Nanobody swaps against a DUF779 domain-containing protein

The target is a DUF779 domain-containing protein from Bacillales: MVKRVEVTPEALQMIRFLKEKHGPIMFHQSGGCCEGSAPMCYKQGDFQVGSVDLLLETIDEDVPFYMHEALYRYNKHTQIIVDLIDGFGSGFSLESLEGKSFLSRSRMFTDEEYAEIKKSL

The starting nanobody, numbered sequentially along its chain: EVQLVESGGGLVQPGGSLRLSCAASGFTFSSNAMAWYRQAPGKGRELVAGIMPTGSTFYADSVKGRFTISRDNAKNTLYLQMNSLRPEDTAVYYCAADLWDYSSGYPLGTYWGQGTLVTVSS

Predicted complex (target, then binder):
Amino acid sequence: MVKRVEVTPEALQMIRFLKEKHGPIMFHQSGGCCEGSAPMCYKQGDFQVGSVDLLLETIDEDVPFYMHEALYRYNKHTQIIVDLIDGFGSGFSLESLEGKSFLSRSRMFTDEEYAEIKKSL
Amino acid sequence: EVQLVESGGGLVQPGGSLRLSCAASGFTFSSNAMAWYRQAPGKGRELVAGIMPTGSTFYADSVKGRFTISRDNAKNTLYLQMNSLRPEDTAVYYCAADLWDYSSGYPLGTYWGQGTLVTVSS
């Protein structure tokens, strides 16, 4: 079954490291300028999830990925792929302490994939 | 208008202590994440410590166990207690606030103070 959010091997390794170091974590991506243009990683409960935030996927069984509904409308035909690069983000995302930065890459769903995935949200 | 004003920097010998303060105004202090960053000469700015509205804290490995971030919501003031200072802690230290409009779910941006210089010289 295709997922709305996938992760690269490098991002998954960092996600598991951050879970070990900090306990339960979450992602939020708003699509606003600056920090909001990338997925931000927080300890669960440290970011106030609002009614405008959609639970898009649960990564690695227990890491919720939230997306602002306005960004979701722009991305509803795309799979989000969380990747990891070297560098320092400008936000308070947990991977910044490790000298890394999460980012979103994307690809279009095929027509067949989208027909299946739109049933789930 | 958002303002962050740091104080408490200075010259200190290795092994010494300093307490930095950041007076905040122009936003709801208790509802927003706050952090300390530092920038050493010729280096990029790095995250040192952060504190979330929930009270949870996080630290860079290089300062964990030596530095303590805290906040006083009644005084709208963020603190950084720096103990066991080392020459590599020499940097300009910046207070930062990560502001959000939670009703819209959009970030309002990261706001910065002017910085306060900490020099640790042997």
């Amino acid at each position: 079954m295709v997922k709305r959010v996938e992760v690269t091997p490098e991002a998954l390794q960092m996600i598991r490291f951050l879970k070990e170091k900090h306990g339960p974590i979450m992602f939020h991506q708003s699509g606003g300028c600056c920090e909001g243009s990338a997925p931000m990683c927080y300890k669960q409960g440290d970011f106030q999830v609002g009614s405008v935030d959609l639970l898009l996927e649960t990564i690695d069984e227990d890491v919720p990925f939230y997306m602002h509904e306005a960004l979701y409308r722009y991305n509803k035909h795309t799979q989000i792929i969380v990747d990891l690069i070297d560098g320092f983000g400008s936000g308070f995302s947990l991977e910044s302490l490790e000298g890394k930065s999460f980012l979103s890459r994307s690809r279009m769903f095929t027509d067949e994939e989208y027909a299946e995935i739109k049933k789930s949200l | 208008e958002v303002q962050l004003v740091e104080s408490g920097g200075g010259l200190v010998q290795p092994g010494g202590s300093l307490r930095l303060s950041c007076a905040a105004s122009g936003f709801t202090f208790s509802s927003n994440a706050m952090a300390w960053y530092r920038q050493a000469p010729g280096k990029g700015r790095e995250l040192v410590a952060g504190i979330m509205p929930t009270g949870s804290t996080f630290y860079a490995d290089s300062v964990k166990g030596r530095f303590t971030i805290s906040r006083d919501n009644a005084k709208n003031t963020l603190y950084l207690q720096m103990n066991s200072l080392r020459p590599e802690d020499t940097a300009v230290y910046y207070c930062a606030a990560d502001l959000w409009d939670y009703s819209s779910g959009y970030p309002l941006g990261t706001y910065w103070g002017q910085g306060t210089l900490v020099t640790v010289s042997s």

Every structure and outcome here is a model's prediction, and none comes from an experiment.

What does T110N, in the binder's CDR3, do to the starting design?

Prediction: Binding is expected to stay about the same. Thr110 hydrogen-bonds to target Glu35, whereas Asn110 finds no lasting partner, so that bond seems dispensable here. The starting sequence remains the working design.

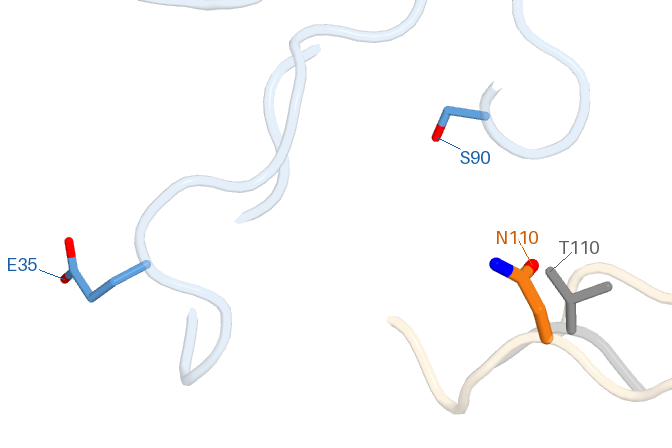
T110N beside target Glu35 and Ser90, with the old side chain in gray, the new one in orange and target residues in blue. Throughout, dashed lines are the polar contacts of just the one model drawn; a bond that most other predictions lack is treated as absent in the text.

How does G109D, one position earlier, fare?

Prediction: This candidate is predicted to bind far more weakly and is dropped. Gly109 only grazes target Glu35, and Asp109 holds no contact. Repulsion between the two carboxylates is a plausible cause.

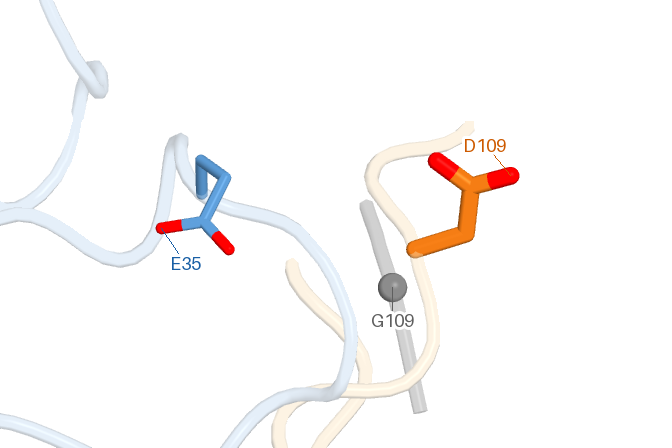
G109D shown with target Glu35.

What happens with S56E in CDR2?

Prediction: Much weaker binding is predicted, and the swap is discarded. Ser56 hydrogen-bonds to target Asp46, but the Glu56 candidate cannot be placed reliably, so its contacts are unknown. Replacing a small hydroxyl donor with a longer acid probably sets like charges side by side.

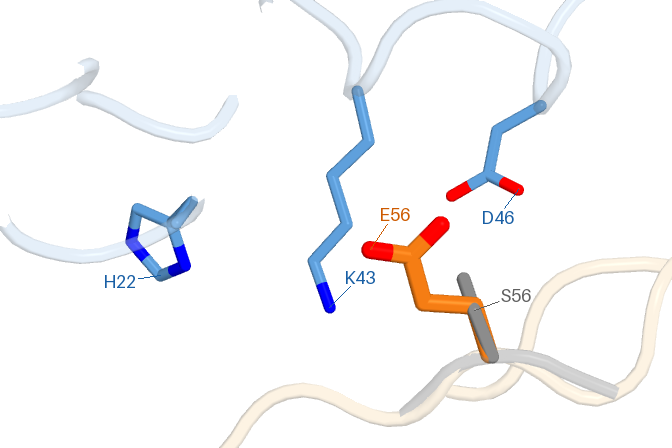
S56E laid onto the earlier design's pose, with target His22, Lys43 and Asp46.

Does S104R, which adds a positive charge to CDR3, change anything?

Prediction: Modelled binding hardly moves, so Ser104 stays. Both residues bond to target His68 through their backbone, which may be why the side chain matters little.

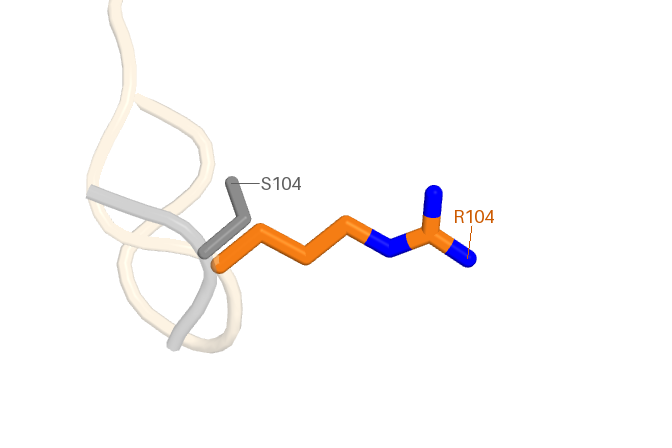
S104R, with no target residue near enough to draw.

What comes of A96F, at the base of CDR3?

Prediction: The candidate is predicted to bind about as tightly as the working design and is not kept. Ala96 rests against target Phe92, and Phe96 reaches target Gly91 as well. There appears to be room for the ring but no reward for it.

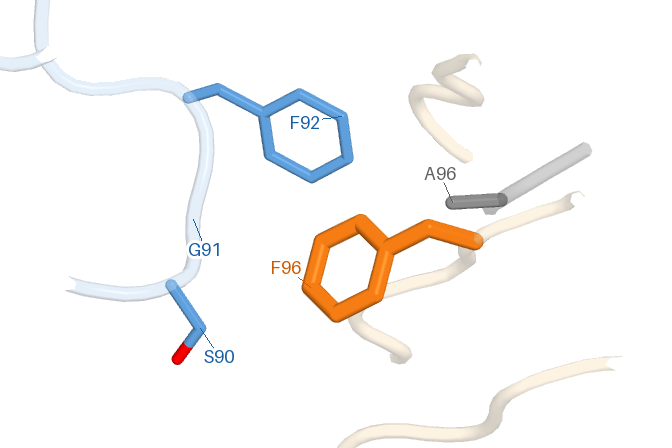
A96F with target Ser90, Gly91 and Phe92.

How does the CDR3 swap G105L turn out?

Prediction: It is predicted to bind more weakly, and Gly105 is retained. The glycine lightly brushes target His28, Ser30, Val52 and His68. Leu105 presses on His68 and forms a backbone hydrogen bond with target Gly31. However, binder Ser104 loses its bond to His68, and binder Trp100 leaves target His28 and Phe47. The added bulk seems to unseat the surrounding loop.

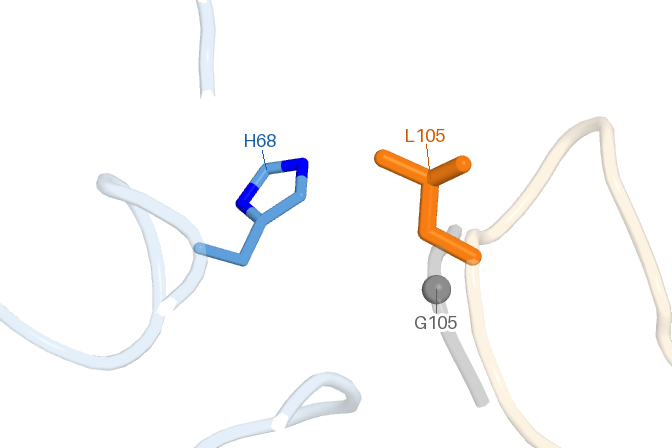
G105L beside target His68, with the old binder laid onto the new pose.

What about T57Q in CDR2?

Prediction: No real change in binding is predicted, and the swap is left behind. The backbone of Thr57 bonds to target Lys43, while Gln57 has no persistent contact. Binder Trp112 gains a contact with target Phe88, so the lost bond may be either minor or offset.

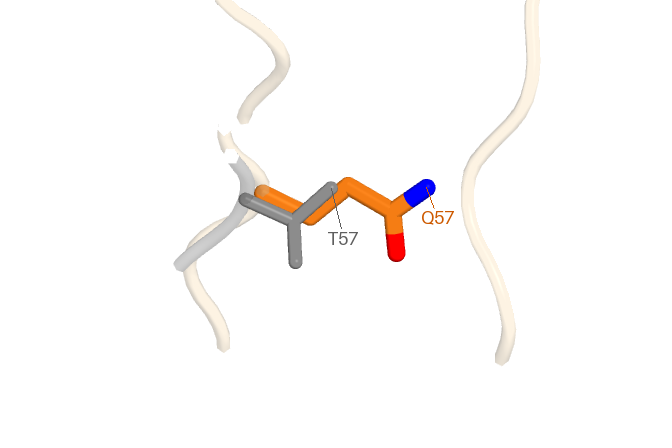
T57Q, with no target residue within drawing range.

What does adding a hydroxyl in CDR2, through F58Y, do?

Prediction: This candidate is predicted to bind more tightly and becomes the working design. Phe58 lies against target Leu94 and Leu97. Tyr58 keeps those contacts, adds target His22, Lys43, Asp46 and Phe92, and hydrogen-bonds to Asp46. Tyrosine likely suits this border between nonpolar and charged surface, offering a ring to one and a hydroxyl to the other. Nearby, target Phe92 trades binder Ala33 and Ala35 for framework Leu47.

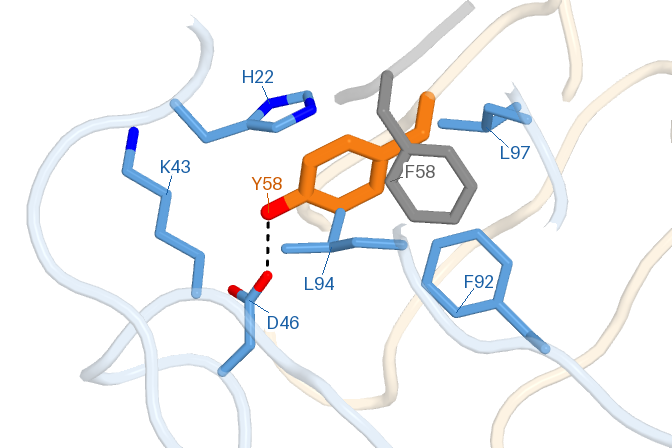
F58Y among target His22, Lys43, Asp46, Phe92, Leu94 and Leu97.

With Tyr58 in place, what follows from W100T in CDR3?

Prediction: Binding is computed to be about level, and Trp100 stays. Its ring covers target Ser30 and Phe47, whereas Thr100 keeps hold of nothing. A new backbone bond from binder Gly105 to target Ser30 may compensate.

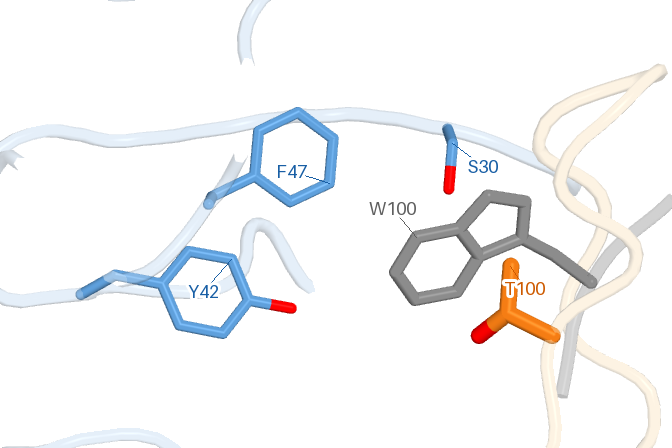
W100T with target Ser30, Tyr42 and Phe47.

How does T54V, which removes a CDR2 hydroxyl, compare?

Prediction: The two designs are predicted to bind similarly, so the working design stands. Thr54 both touches and hydrogen-bonds to target Asp46, and the similarly shaped Val54 keeps only the touch. This particular hydroxyl appears optional.

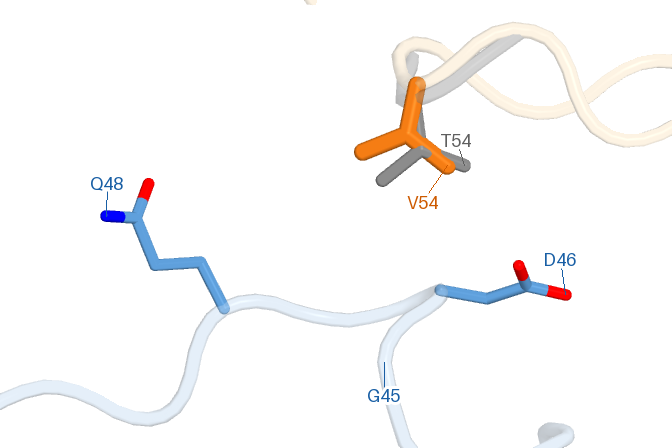
T54V near target Gly45, Asp46 and Gln48.

What is the effect of D98A in CDR3?

Prediction: Expected binding is essentially unchanged, and Asp98 remains. The aspartate sits against target Gly91 and bonds to the backbone of target Phe92, while Ala98 simply leans on Phe92. A nonpolar contact may be a fair exchange for the polar one.

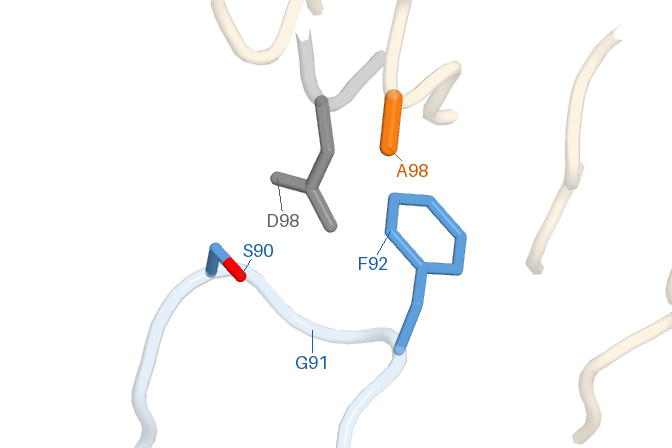
D98A with target Ser90, Gly91 and Phe92.

Where does Y58N, in CDR2, lead?

Prediction: Weaker binding is predicted, so Tyr58 is kept. Asn58 hydrogen-bonds to target Lys43 and still meets Leu97, but it gives up the tyrosine's bond to target Asp46 and its contacts with His22, Phe92 and Leu94. A short polar group apparently cannot span this patch.

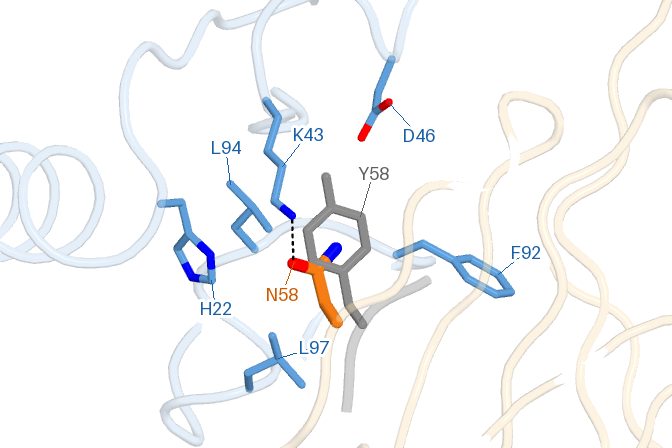
Y58N among target His22, Lys43, Asp46, Phe92, Leu94 and Leu97.

And T54Q, in the same loop?

Prediction: The candidate is predicted to bind far more weakly and is set aside. Where Thr54 bonds to target Asp46, Gln54 only skims Gly45 and Asp46. The binder shifts its pose, and its Thr110 loses a bond to the backbone of target Gly91. Since valine is tolerated here, glutamine's length is a likelier cause than the missing hydroxyl.

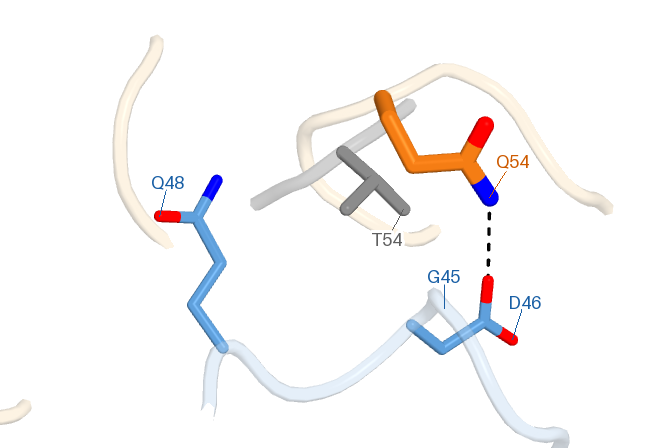
T54Q near target Gly45, Asp46 and Gln48.

Does Y102T in CDR3 make a difference?

Prediction: Modelled binding is much the same, and the swap is not adopted. Tyr102 has no stable contact in the working design, nor does Thr102 in the candidate, which fits a position contributing little in this pose.

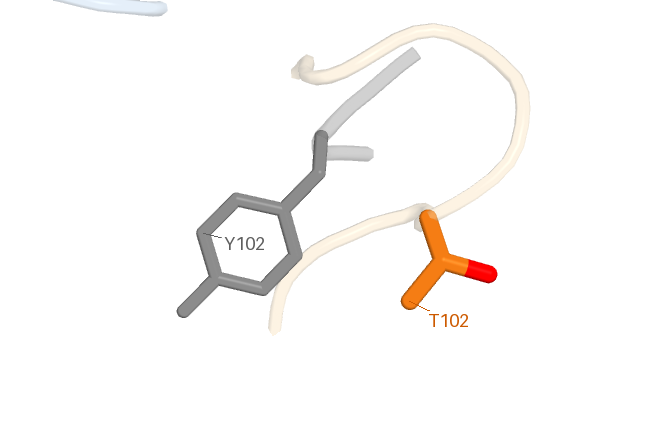
Y102T, with no target residue close enough to show.

How does the binder respond to Y58I in CDR2?

Prediction: It is predicted to bind more weakly, and the working design is unchanged. Ile58 retains target Leu94 and Leu97 but misses His22, Lys43, Asp46 and Phe92, and binder Thr54 also loses its bond to Asp46. Taken with phenylalanine and asparagine, this suggests that the site favors a ring and a polar tip together.

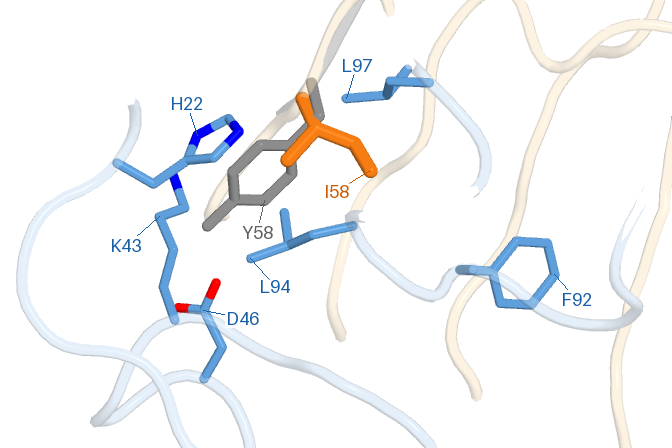
Y58I among target His22, Lys43, Asp46, Phe92, Leu94 and Leu97.

What results from P107R in CDR3?

Prediction: Tighter binding is predicted, and Arg107 joins Tyr58 in the working design. Pro107 rests on target Ser30 and Gly31. Arg107 forms a salt bridge with target Glu35, hydrogen-bonds to that residue's backbone and lies along target Gly36 and Met40. Its own backbone bonds to Ser30. The gain probably comes from a long, positive side chain reaching an acid that proline cannot, perhaps helped by a freer backbone.

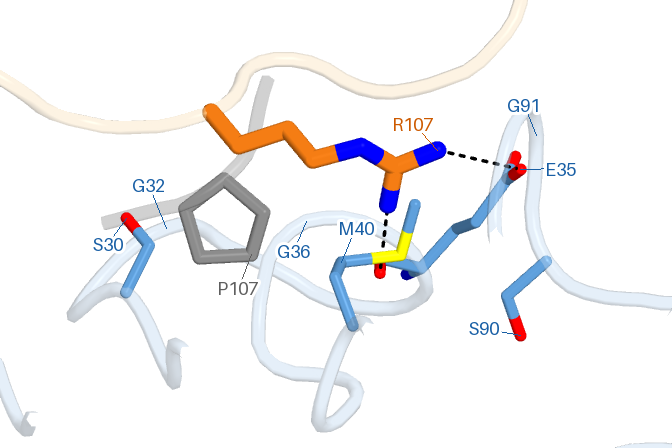
P107R with target residues including Ser30, Glu35, Gly36 and Met40.

On that background, what does G109H do in CDR3?

Prediction: Binding is expected to hold roughly steady, so Gly109 stays. Glycine makes glancing contact with target Glu35 and Gly36, and histidine only with Glu35. Tolerance of a larger residue suggests that charge is the trouble with G109D, although that swap is made on a different working design.

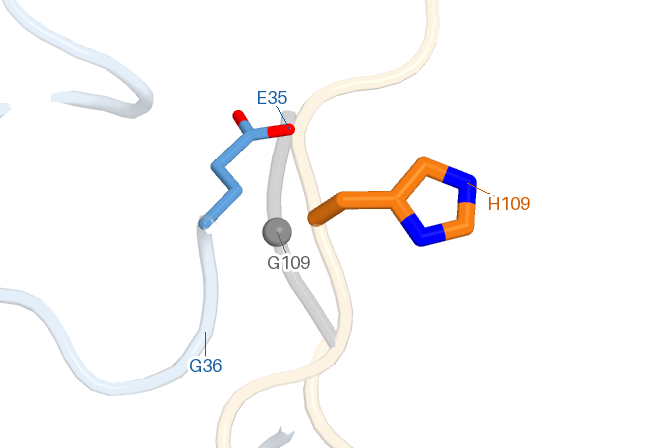
G109H beside target Glu35 and Gly36.

What happens with M52L in CDR2?

Prediction: The candidate is predicted to bind more tightly, and the swap is carried forward. Met52 touches target Tyr42, Asp46 and Phe92, while Leu52 keeps only Asp46 and Phe92. Elsewhere, binder Tyr37 gains a bond to the backbone of target Ser90 and binder Tyr58 settles against Asp46, while binder Ala33, Ala35 and Asp98 lose their packing against Phe92. The less flexible leucine may seat its neighbors better, but the contacts do not clearly explain the gain.

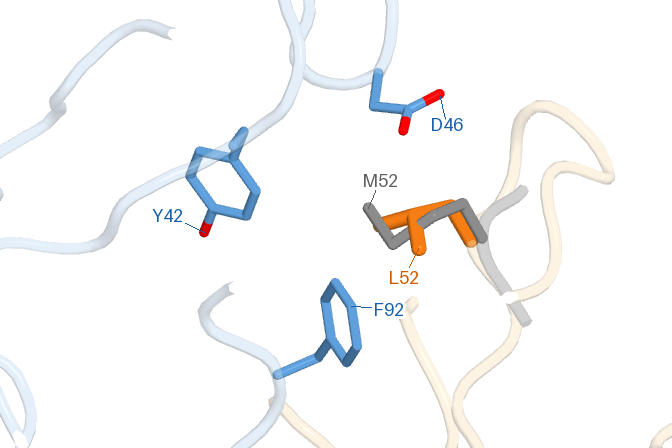
M52L with target Tyr42, Asp46 and Phe92.

The best design overall combines F58Y, P107R and M52L, and is predicted to bind far more tightly than the start, with a confidently modelled interface. Its sequence is: EVQLVESGGGLVQPGGSLRLSCAASGFTFSSNAMAWYRQAPGKGRELVAGILPTGSTYYADSVKGRFTISRDNAKNTLYLQMNSLRPEDTAVYYCAADLWDYSSGYRLGTYWGQGTLVTVSS

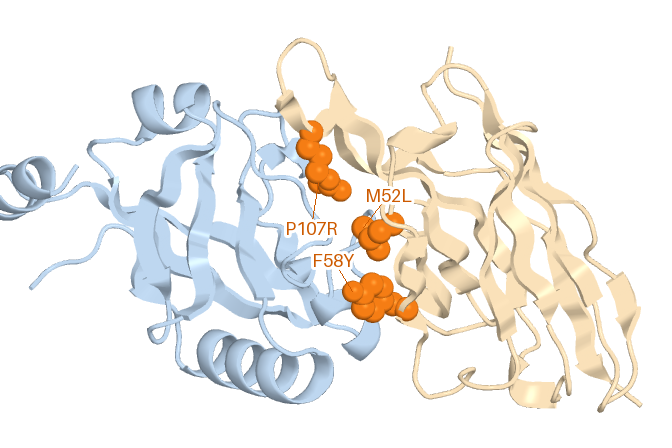
The whole final complex, with the target in pale blue, the binder in pale orange and the side chains from M52L, F58Y and P107R as orange spheres.

So what does this target want from a binder?

The predictions favor a CDR2 fitted closely around target Asp46 and the nonpolar surface of Phe92 and Leu94. That means tyrosine at binder position 58, leucine over methionine at 52, a compact branched residue such as threonine or valine at 54, and a small hydrogen-bond donor, serine, at 56. In CDR3 they favor arginine at 107, paired with target Glu35. The binder's framework completes the modelled interface, with Tyr37, Arg45, Leu47 and Trp112 along the target stretch from Phe88 to Leu97 and Asp61 paired with target Lys21, though no swap tests these positions.

The predictions disfavor acids at binder positions 56 and 109, next to the target's own acids, as well as glutamine at 54, leucine in place of Gly105, and loss of the ring at 58. The swaps tried at 57, 96, 98, 100, 102, 104 and 110 leave predicted binding about where it is, so gaining or losing a contact is not enough by itself to judge a swap.